# Side-chain changes in a minibinder against UPF0102 protein CMI26_00155

A phenylalanine on a hydrophobic helix is the most distinctive residue of the binding site on UPF0102 protein CMI26_00155, from an Opitutae bacterium. Beside that helix, the site extends over a short strand and loops bearing aromatic and basic side chains.

Target sequence: MALKSWLDQTLLQRFIESIYWRIIGLSNDANRAERGRYGEWLSCRFLKGKGYYVLFANWRNPKDRRDEIDLICKDKEVLVFVEVRARSTSSLVSGYDSLTPRKRRALLRACKSYLNQRKQRPKHFRLDIIEVDLPAGTEGKPEIFHHENIALFPHRFH

Starting 90-residue minibinder: MEDLSEEELKKILDFVNNLSDEFKEKLPDIIKEVKDKSGSSSKKIEIPISDNLVVYVEAFNKKDDEDSIIFLKAIFYSKKTKKKFEVDLD

All structures and outcomes described here are predictions from a structural model and have not been verified by experiment.

In the starting design, which served as the initial running best, binder Phe23, Val57, Leu72 and Ala74 surrounded that phenylalanine, Phe15. The binder's first helix lay along target Ile16 to Ile24, while binder Asp64, Asp67 and Ile69 met target Phe56.

## 1. Glu86 to Asp and Leu89 to Ser

With binder Glu86 changed to Asp and Leu89 to Ser, predicted binding was improved. Position 86, in the fourth strand, only grazed target Arg22 with either acid. In the terminal loop, Leu89 had rested against target Arg14 and Phe15, whereas the smaller, polar Ser met only Arg14. These contacts do not explain the gain. Both mutations entered the running best.

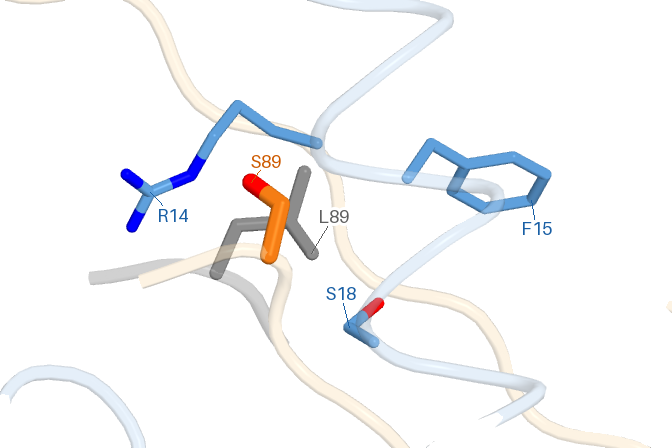
Binder Leu89 to Ser near target Arg14, Phe15 and Ser18, with the old side chain gray, the new one orange and target residues blue. In every panel, a dashed line is a polar contact in that particular model; the text follows the consensus of the predictions, so the two can differ.

## 2. Val87 to Leu

Mutating binder Val87 to Leu left predicted binding essentially unchanged. The longer side chain still met target Ile19 and Arg22 but exchanged Ser18 for Phe15. Binder residues 87 and 89 gained backbone hydrogen bonds to target Arg45, while binder Asp88 lost its links to target Trp41 and Lys48. Gains and losses may have cancelled, and Val was kept.

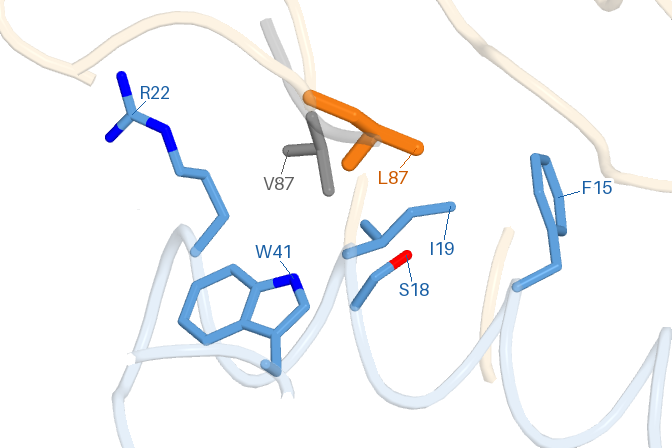
Binder Val87 to Leu among target Phe15, Ser18, Ile19, Arg22 and Trp41.

## 3. Lys32 to Pro

The variant with binder Lys32 changed to Pro came out behind in the prediction. Lys had only brushed target Lys4, and Pro made no lasting contact. Proline lacks the backbone amide hydrogen that a helix relies on, so it probably disturbed the binder's second helix. The mutation was discarded.

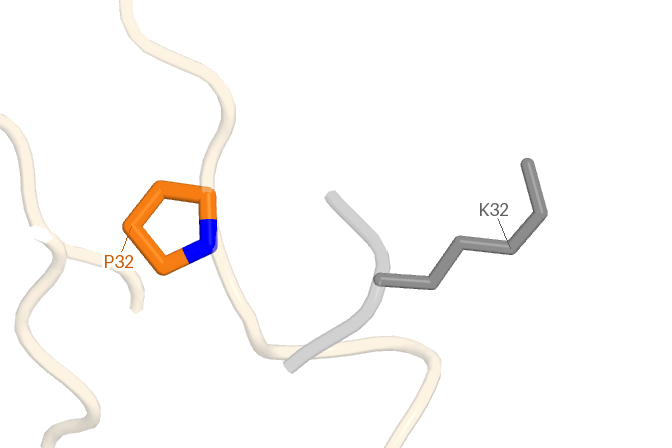
Binder Lys32 to Pro, with the old binder superimposed on the new pose and no target residue near enough to draw.

## 4. Val16 to Phe and Asp67 to Tyr

Binder Val16 to Phe and Asp67 to Tyr together left predicted binding about the same. Phe16, in the first helix, traded target Tyr20 for Phe15, and binder Phe23 lost its hold on Phe15. Tyr67, in the third strand, lay against target Phe56, Trp59 and Pro62 but gave up Asp's hydrogen bond to Trp59 and salt bridge with Arg118. The rings seemed to replace interactions rather than add to them, and neither was retained.

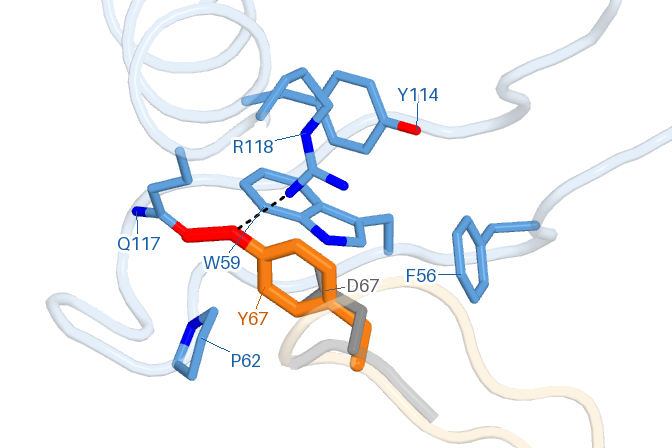
Binder Asp67 to Tyr near target Phe56, Trp59, Pro62 and Arg118.

## 5. Ile69 to Phe

Replacing binder Ile69 with Phe improved predicted binding. From the third strand, Ile had reached only target Phe56, while the ring spanned Leu55, Phe56 and Ala57. Binder Lys62 also gained a hydrogen bond to target Tyr53, although some contacts of the binder's tail were lost. A broad aromatic face probably covered this nonpolar strand more fully. The variant became the running best.

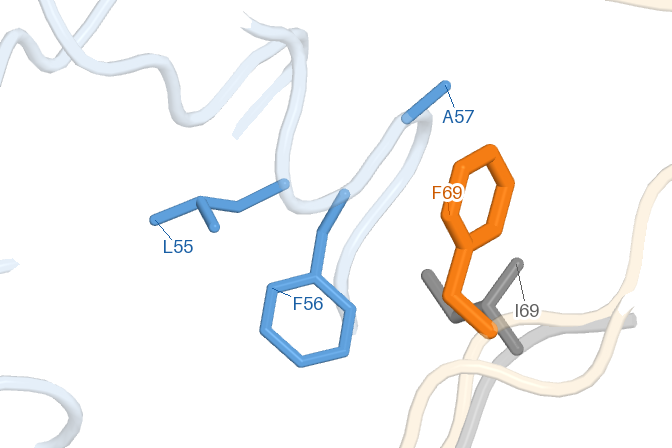
Binder Ile69 to Phe against target Leu55, Phe56 and Ala57.

## 6. Asp88 to Gly and Ser89 to Gln

Predicted binding was reduced when binder Asp88 became Gly and Ser89 became Gln. Asp88 had formed a salt bridge with target Lys48 and backbone hydrogen bonds to Ser18 and Trp41, none of which survived. Gln89 left target Phe15 and only skimmed Cys44, Lys48 and Val54, and binder Asp90 lost its salt bridge with target Arg14. Losing a charged anchor and adding flexibility may have loosened the tail. Both mutations were dropped.

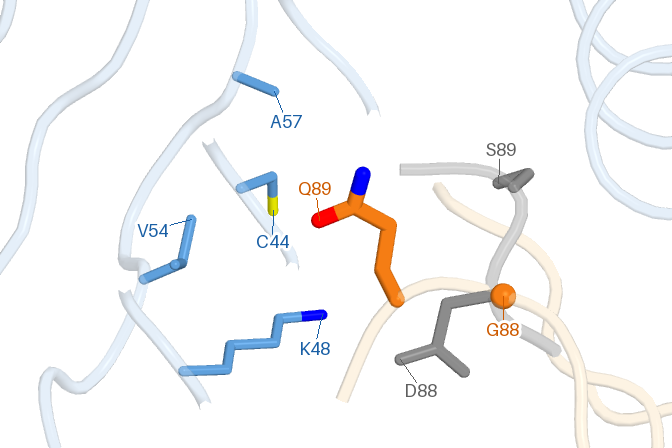
Binder Asp88 to Gly and Ser89 to Gln near target Cys44, Lys48, Val54 and Ala57, with the old binder superimposed on the new pose.

## 7. Asp36 to Asn, Asp64 to Phe and Ser68 to Asn

Binder Asp36 to Asn, Asp64 to Phe and Ser68 to Asn came out behind in the prediction. Position 36 stayed clear of the target, and position 68 lost a marginal contact with target Phe56. Asp64, in the second strand, had touched Phe56 and paired with target Arg118, but Phe lay against target Leu55 and Lys74 instead. Binder Asp67 also lost target Trp59. This region appeared displaced, though no single mutation could be blamed, and the variant was set aside.

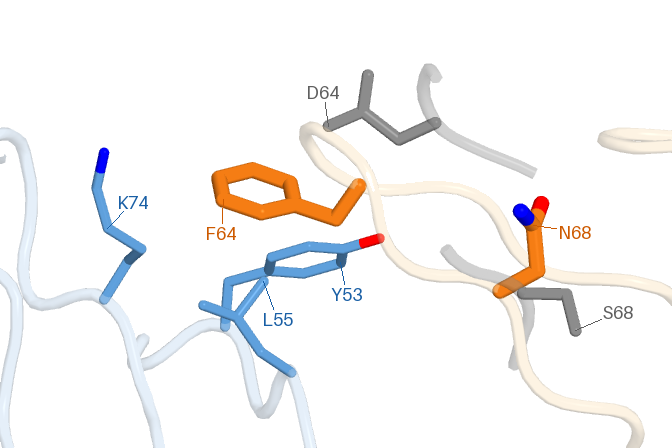
Binder Asp64 to Phe and Ser68 to Asn with target Tyr53, Leu55 and Lys74, the old binder superimposed on the new pose.

## 8. Asp67 to Thr and Ser68 to Ile

Changing binder Asp67 to Thr and Ser68 to Ile reduced predicted binding. Thr kept the hydrogen bond to target Trp59 but lost Phe56, Pro62 and the Arg118 salt bridge, and Ile68 made no stable contact. Thr may have offered too little in place of the charge. However, both variants that altered Ser68 fell behind, so that mutation could also have contributed. Neither was kept.

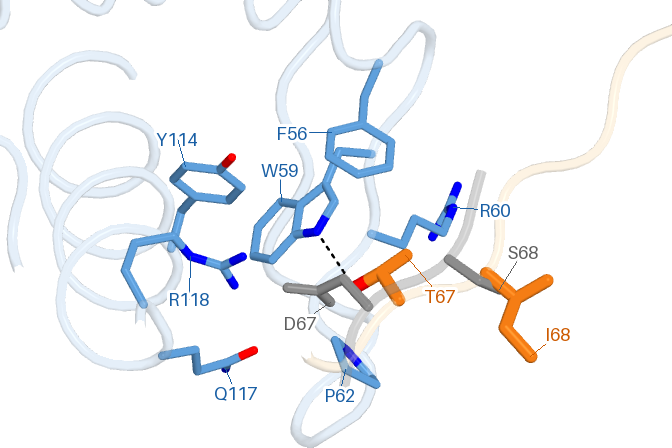
Binder Asp67 to Thr and Ser68 to Ile near target Phe56, Trp59, Pro62 and Arg118.

## 9. Glu25 to Leu, Asp64 to Lys and Ser89 to Leu

Binder Glu25 to Leu, Asp64 to Lys and Ser89 to Leu had little net effect on predicted binding. Position 25 remained away from the target. Lys64 still touched target Phe56 but could not form a salt bridge with Arg118. Leu89 left target Phe15, and the backbone of binder residues 87 to 89 found hydrogen bonds to target Arg22 and Arg45, possibly compensating. The running best stood.

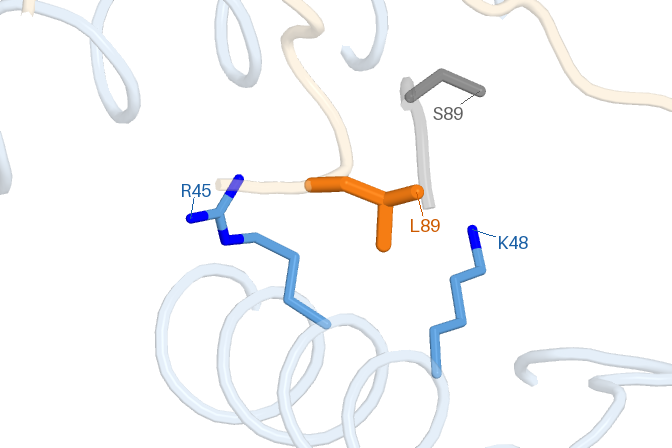
Binder Ser89 to Leu near target Arg45 and Lys48, with the old binder superimposed on the new pose.

## 10. Lys62 to Asp

Predicted binding was practically unchanged by mutating binder Lys62 to Asp. From the second strand, Lys had hydrogen-bonded to target Tyr53 and the backbone of Val54, whereas the shorter Asp scarcely reached Tyr53. Those bonds apparently contributed little, perhaps because water can satisfy the same groups. Lys stayed.

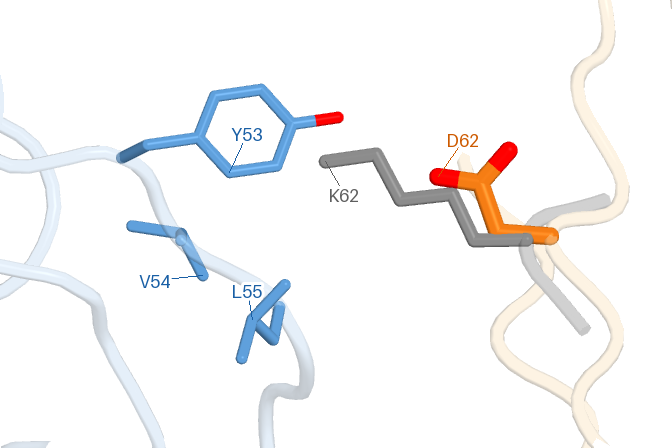
Binder Lys62 to Asp beside target Tyr53, Val54 and Leu55.

## 11. Leu13 to Asp and Asp88 to Glu

The combination of binder Leu13 to Asp and Asp88 to Glu reduced predicted binding. Leu13 had nestled against target Tyr20, Ile23 and Ile24, and Asp lost them all. Nearby, binder Leu9 and Asn17 lost target Ile23 and Tyr20, respectively. Glu88 preserved the salt bridge with target Lys48, so placing a charge against the hydrophobic helix was the likelier cause. The pair was discarded.

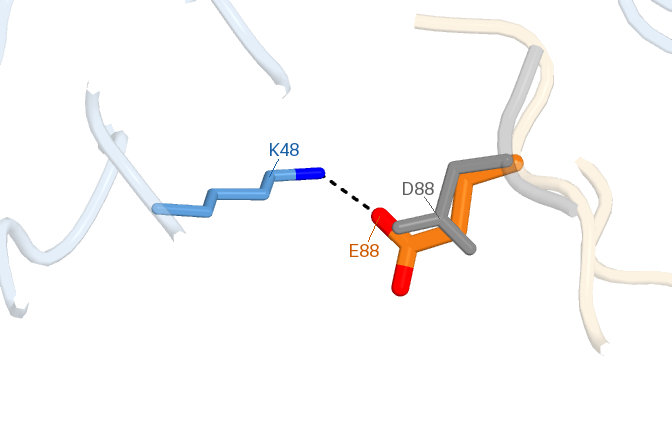
Binder Asp88 to Glu with target Lys48.

## 12. Lys73 to Leu

With Leu in place of binder Lys73, the design came out behind in the prediction. Both residues, in the third strand, made only glancing contact with target Phe15. Binder Ile70 gained target Leu11, and binder Lys62 lost its bond to target Tyr53, but these shifts do not explain the result. Lys was retained.

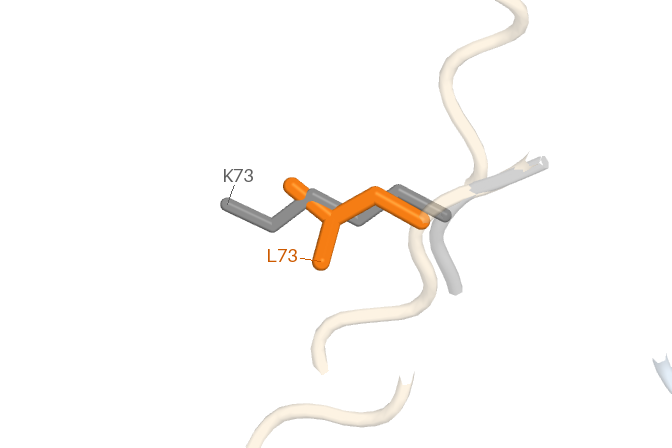
Binder Lys73 to Leu, with no target residue close enough to draw.

## 13. Leu19 to Phe, Asp67 to Gln and Ser89 to Asn

Binder Leu19 to Phe, Asp67 to Gln and Ser89 to Asn left predicted binding level with the running best. Phe19 met target Ile16, as Leu had. Gln67 lost target Phe56 and Arg118 but kept Trp59 and Pro62 and hydrogen-bonded to the Arg60 backbone. Asn89 added a hydrogen bond to the backbone of target Leu11. The new bonds may have offset the lost salt bridge. None of the mutations was carried forward.

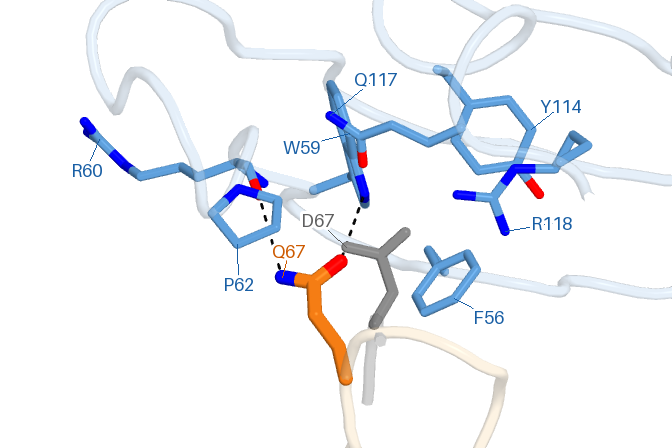
Binder Asp67 to Gln near target Trp59, Arg60, Pro62 and Arg118.

## 14. Pro28 to Val, Lys62 to Glu and Asp86 to Leu

No clear change in predicted binding followed binder Pro28 to Val, Lys62 to Glu and Asp86 to Leu. Val28, in the second helix, reached target Asp8, where Pro had made no lasting contact. Glu62 kept the hydrogen bond to target Tyr53 but not to Val54. Position 86 bonded to target Arg22 through its backbone, which Leu could do equally well. The variant was not adopted.

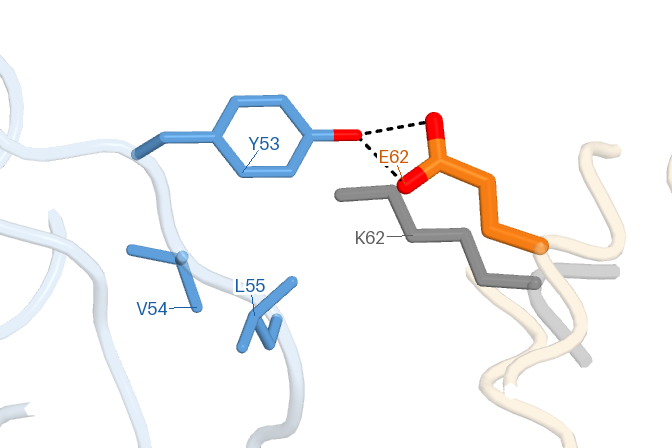
Binder Lys62 to Glu beside target Tyr53, Val54 and Leu55.

## 15. Asp64 to Phe

On its own, binder Asp64 to Phe left predicted binding about unchanged. The ring lay against target Phe56 but lost Arg118, suggesting an even trade of a salt bridge for aromatic contact. This mutation alone therefore did not account for the decline in variant 7. The running best kept Asp.

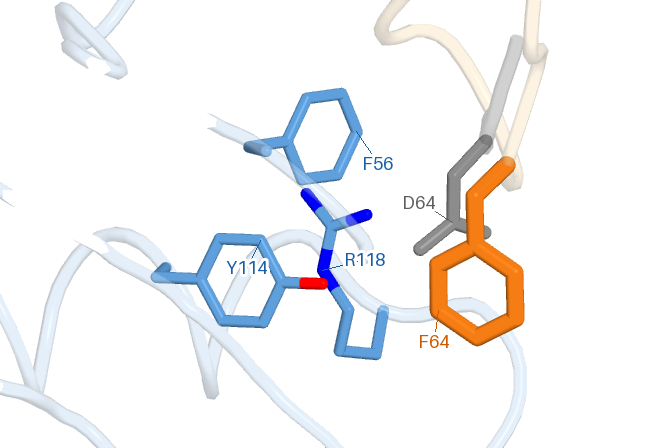
Binder Asp64 to Phe near target Phe56, Tyr114 and Arg118.

## 16. Lys11 to Glu, Pro28 to Ala and Asp64 to Phe

Binder Lys11 to Glu, Pro28 to Ala and Asp64 to Phe together came out ahead in the prediction. Ala28 gained contact with target Leu7, and Phe64, though unable to form the salt bridge, touched both target Phe56 and Arg118. Position 11 remained off the interface. Because Phe64 alone was neutral, the gain probably required at least one of the other mutations. Ala may have settled the second helix, or Glu may have suited the positively charged target. All three were kept.

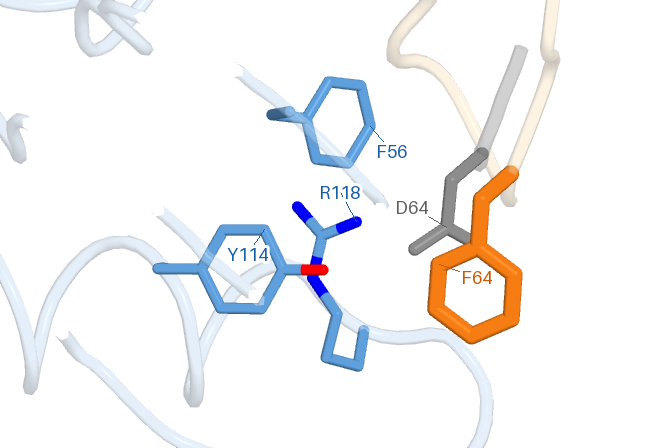
Binder Asp64 to Phe among target Phe56, Tyr114 and Arg118.

## What the target wants from a binder

Variant 16 was the best overall, with a confidently modelled interface and predicted binding far better than at the start. It carried Glu11, Ala28, Phe64, Phe69, Asp86 and Ser89.

Final sequence: MEDLSEEELKEILDFVNNLSDEFKEKLADIIKEVKDKSGSSSKKIEIPISDNLVVYVEAFNKKFDEDSFIFLKAIFYSKKTKKKFDVDSD

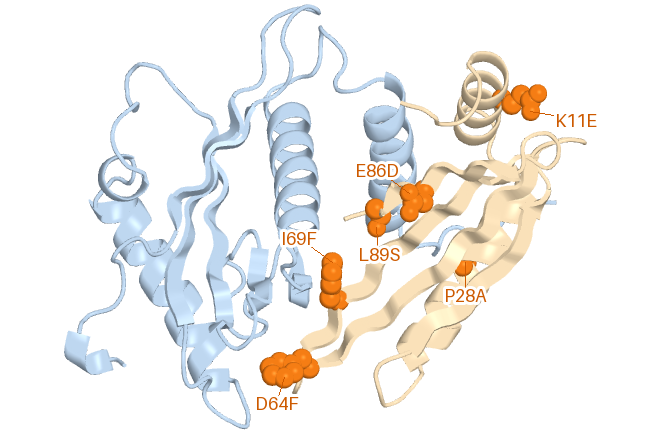
The final complex, with the target pale blue, the binder pale orange and side chains that differ from the start as orange spheres.

The predictions favor nonpolar cover for the target's hydrophobic helix. Binder Leu9, Ile12, Leu13 and Val16 covered target Ile16 to Ile24, while binder Phe23, Val57, Leu72 and Ala74 enclosed target Phe15, although most of these positions were never varied. At target Leu55 to Ala57, the predictions favor an aromatic residue at binder position 69, the only mutation that helped in isolation.

Around this core, they favor keeping an acid at binder position 88 for target Lys48, and a residue at 67 that engages target Trp59 and its neighbors, as Asp, Tyr and Gln did. Binder positions 62, 64, 86 and 89 tolerated varied chemistry, and extra bulk at 16, 19 or 87 brought no evident benefit.

The predictions argue against Pro at binder position 32 and Leu at 73. Less certainly, since these came in combinations, they also disfavor a charge at 13, Gly at 88, Thr at 67 and replacement of Ser68.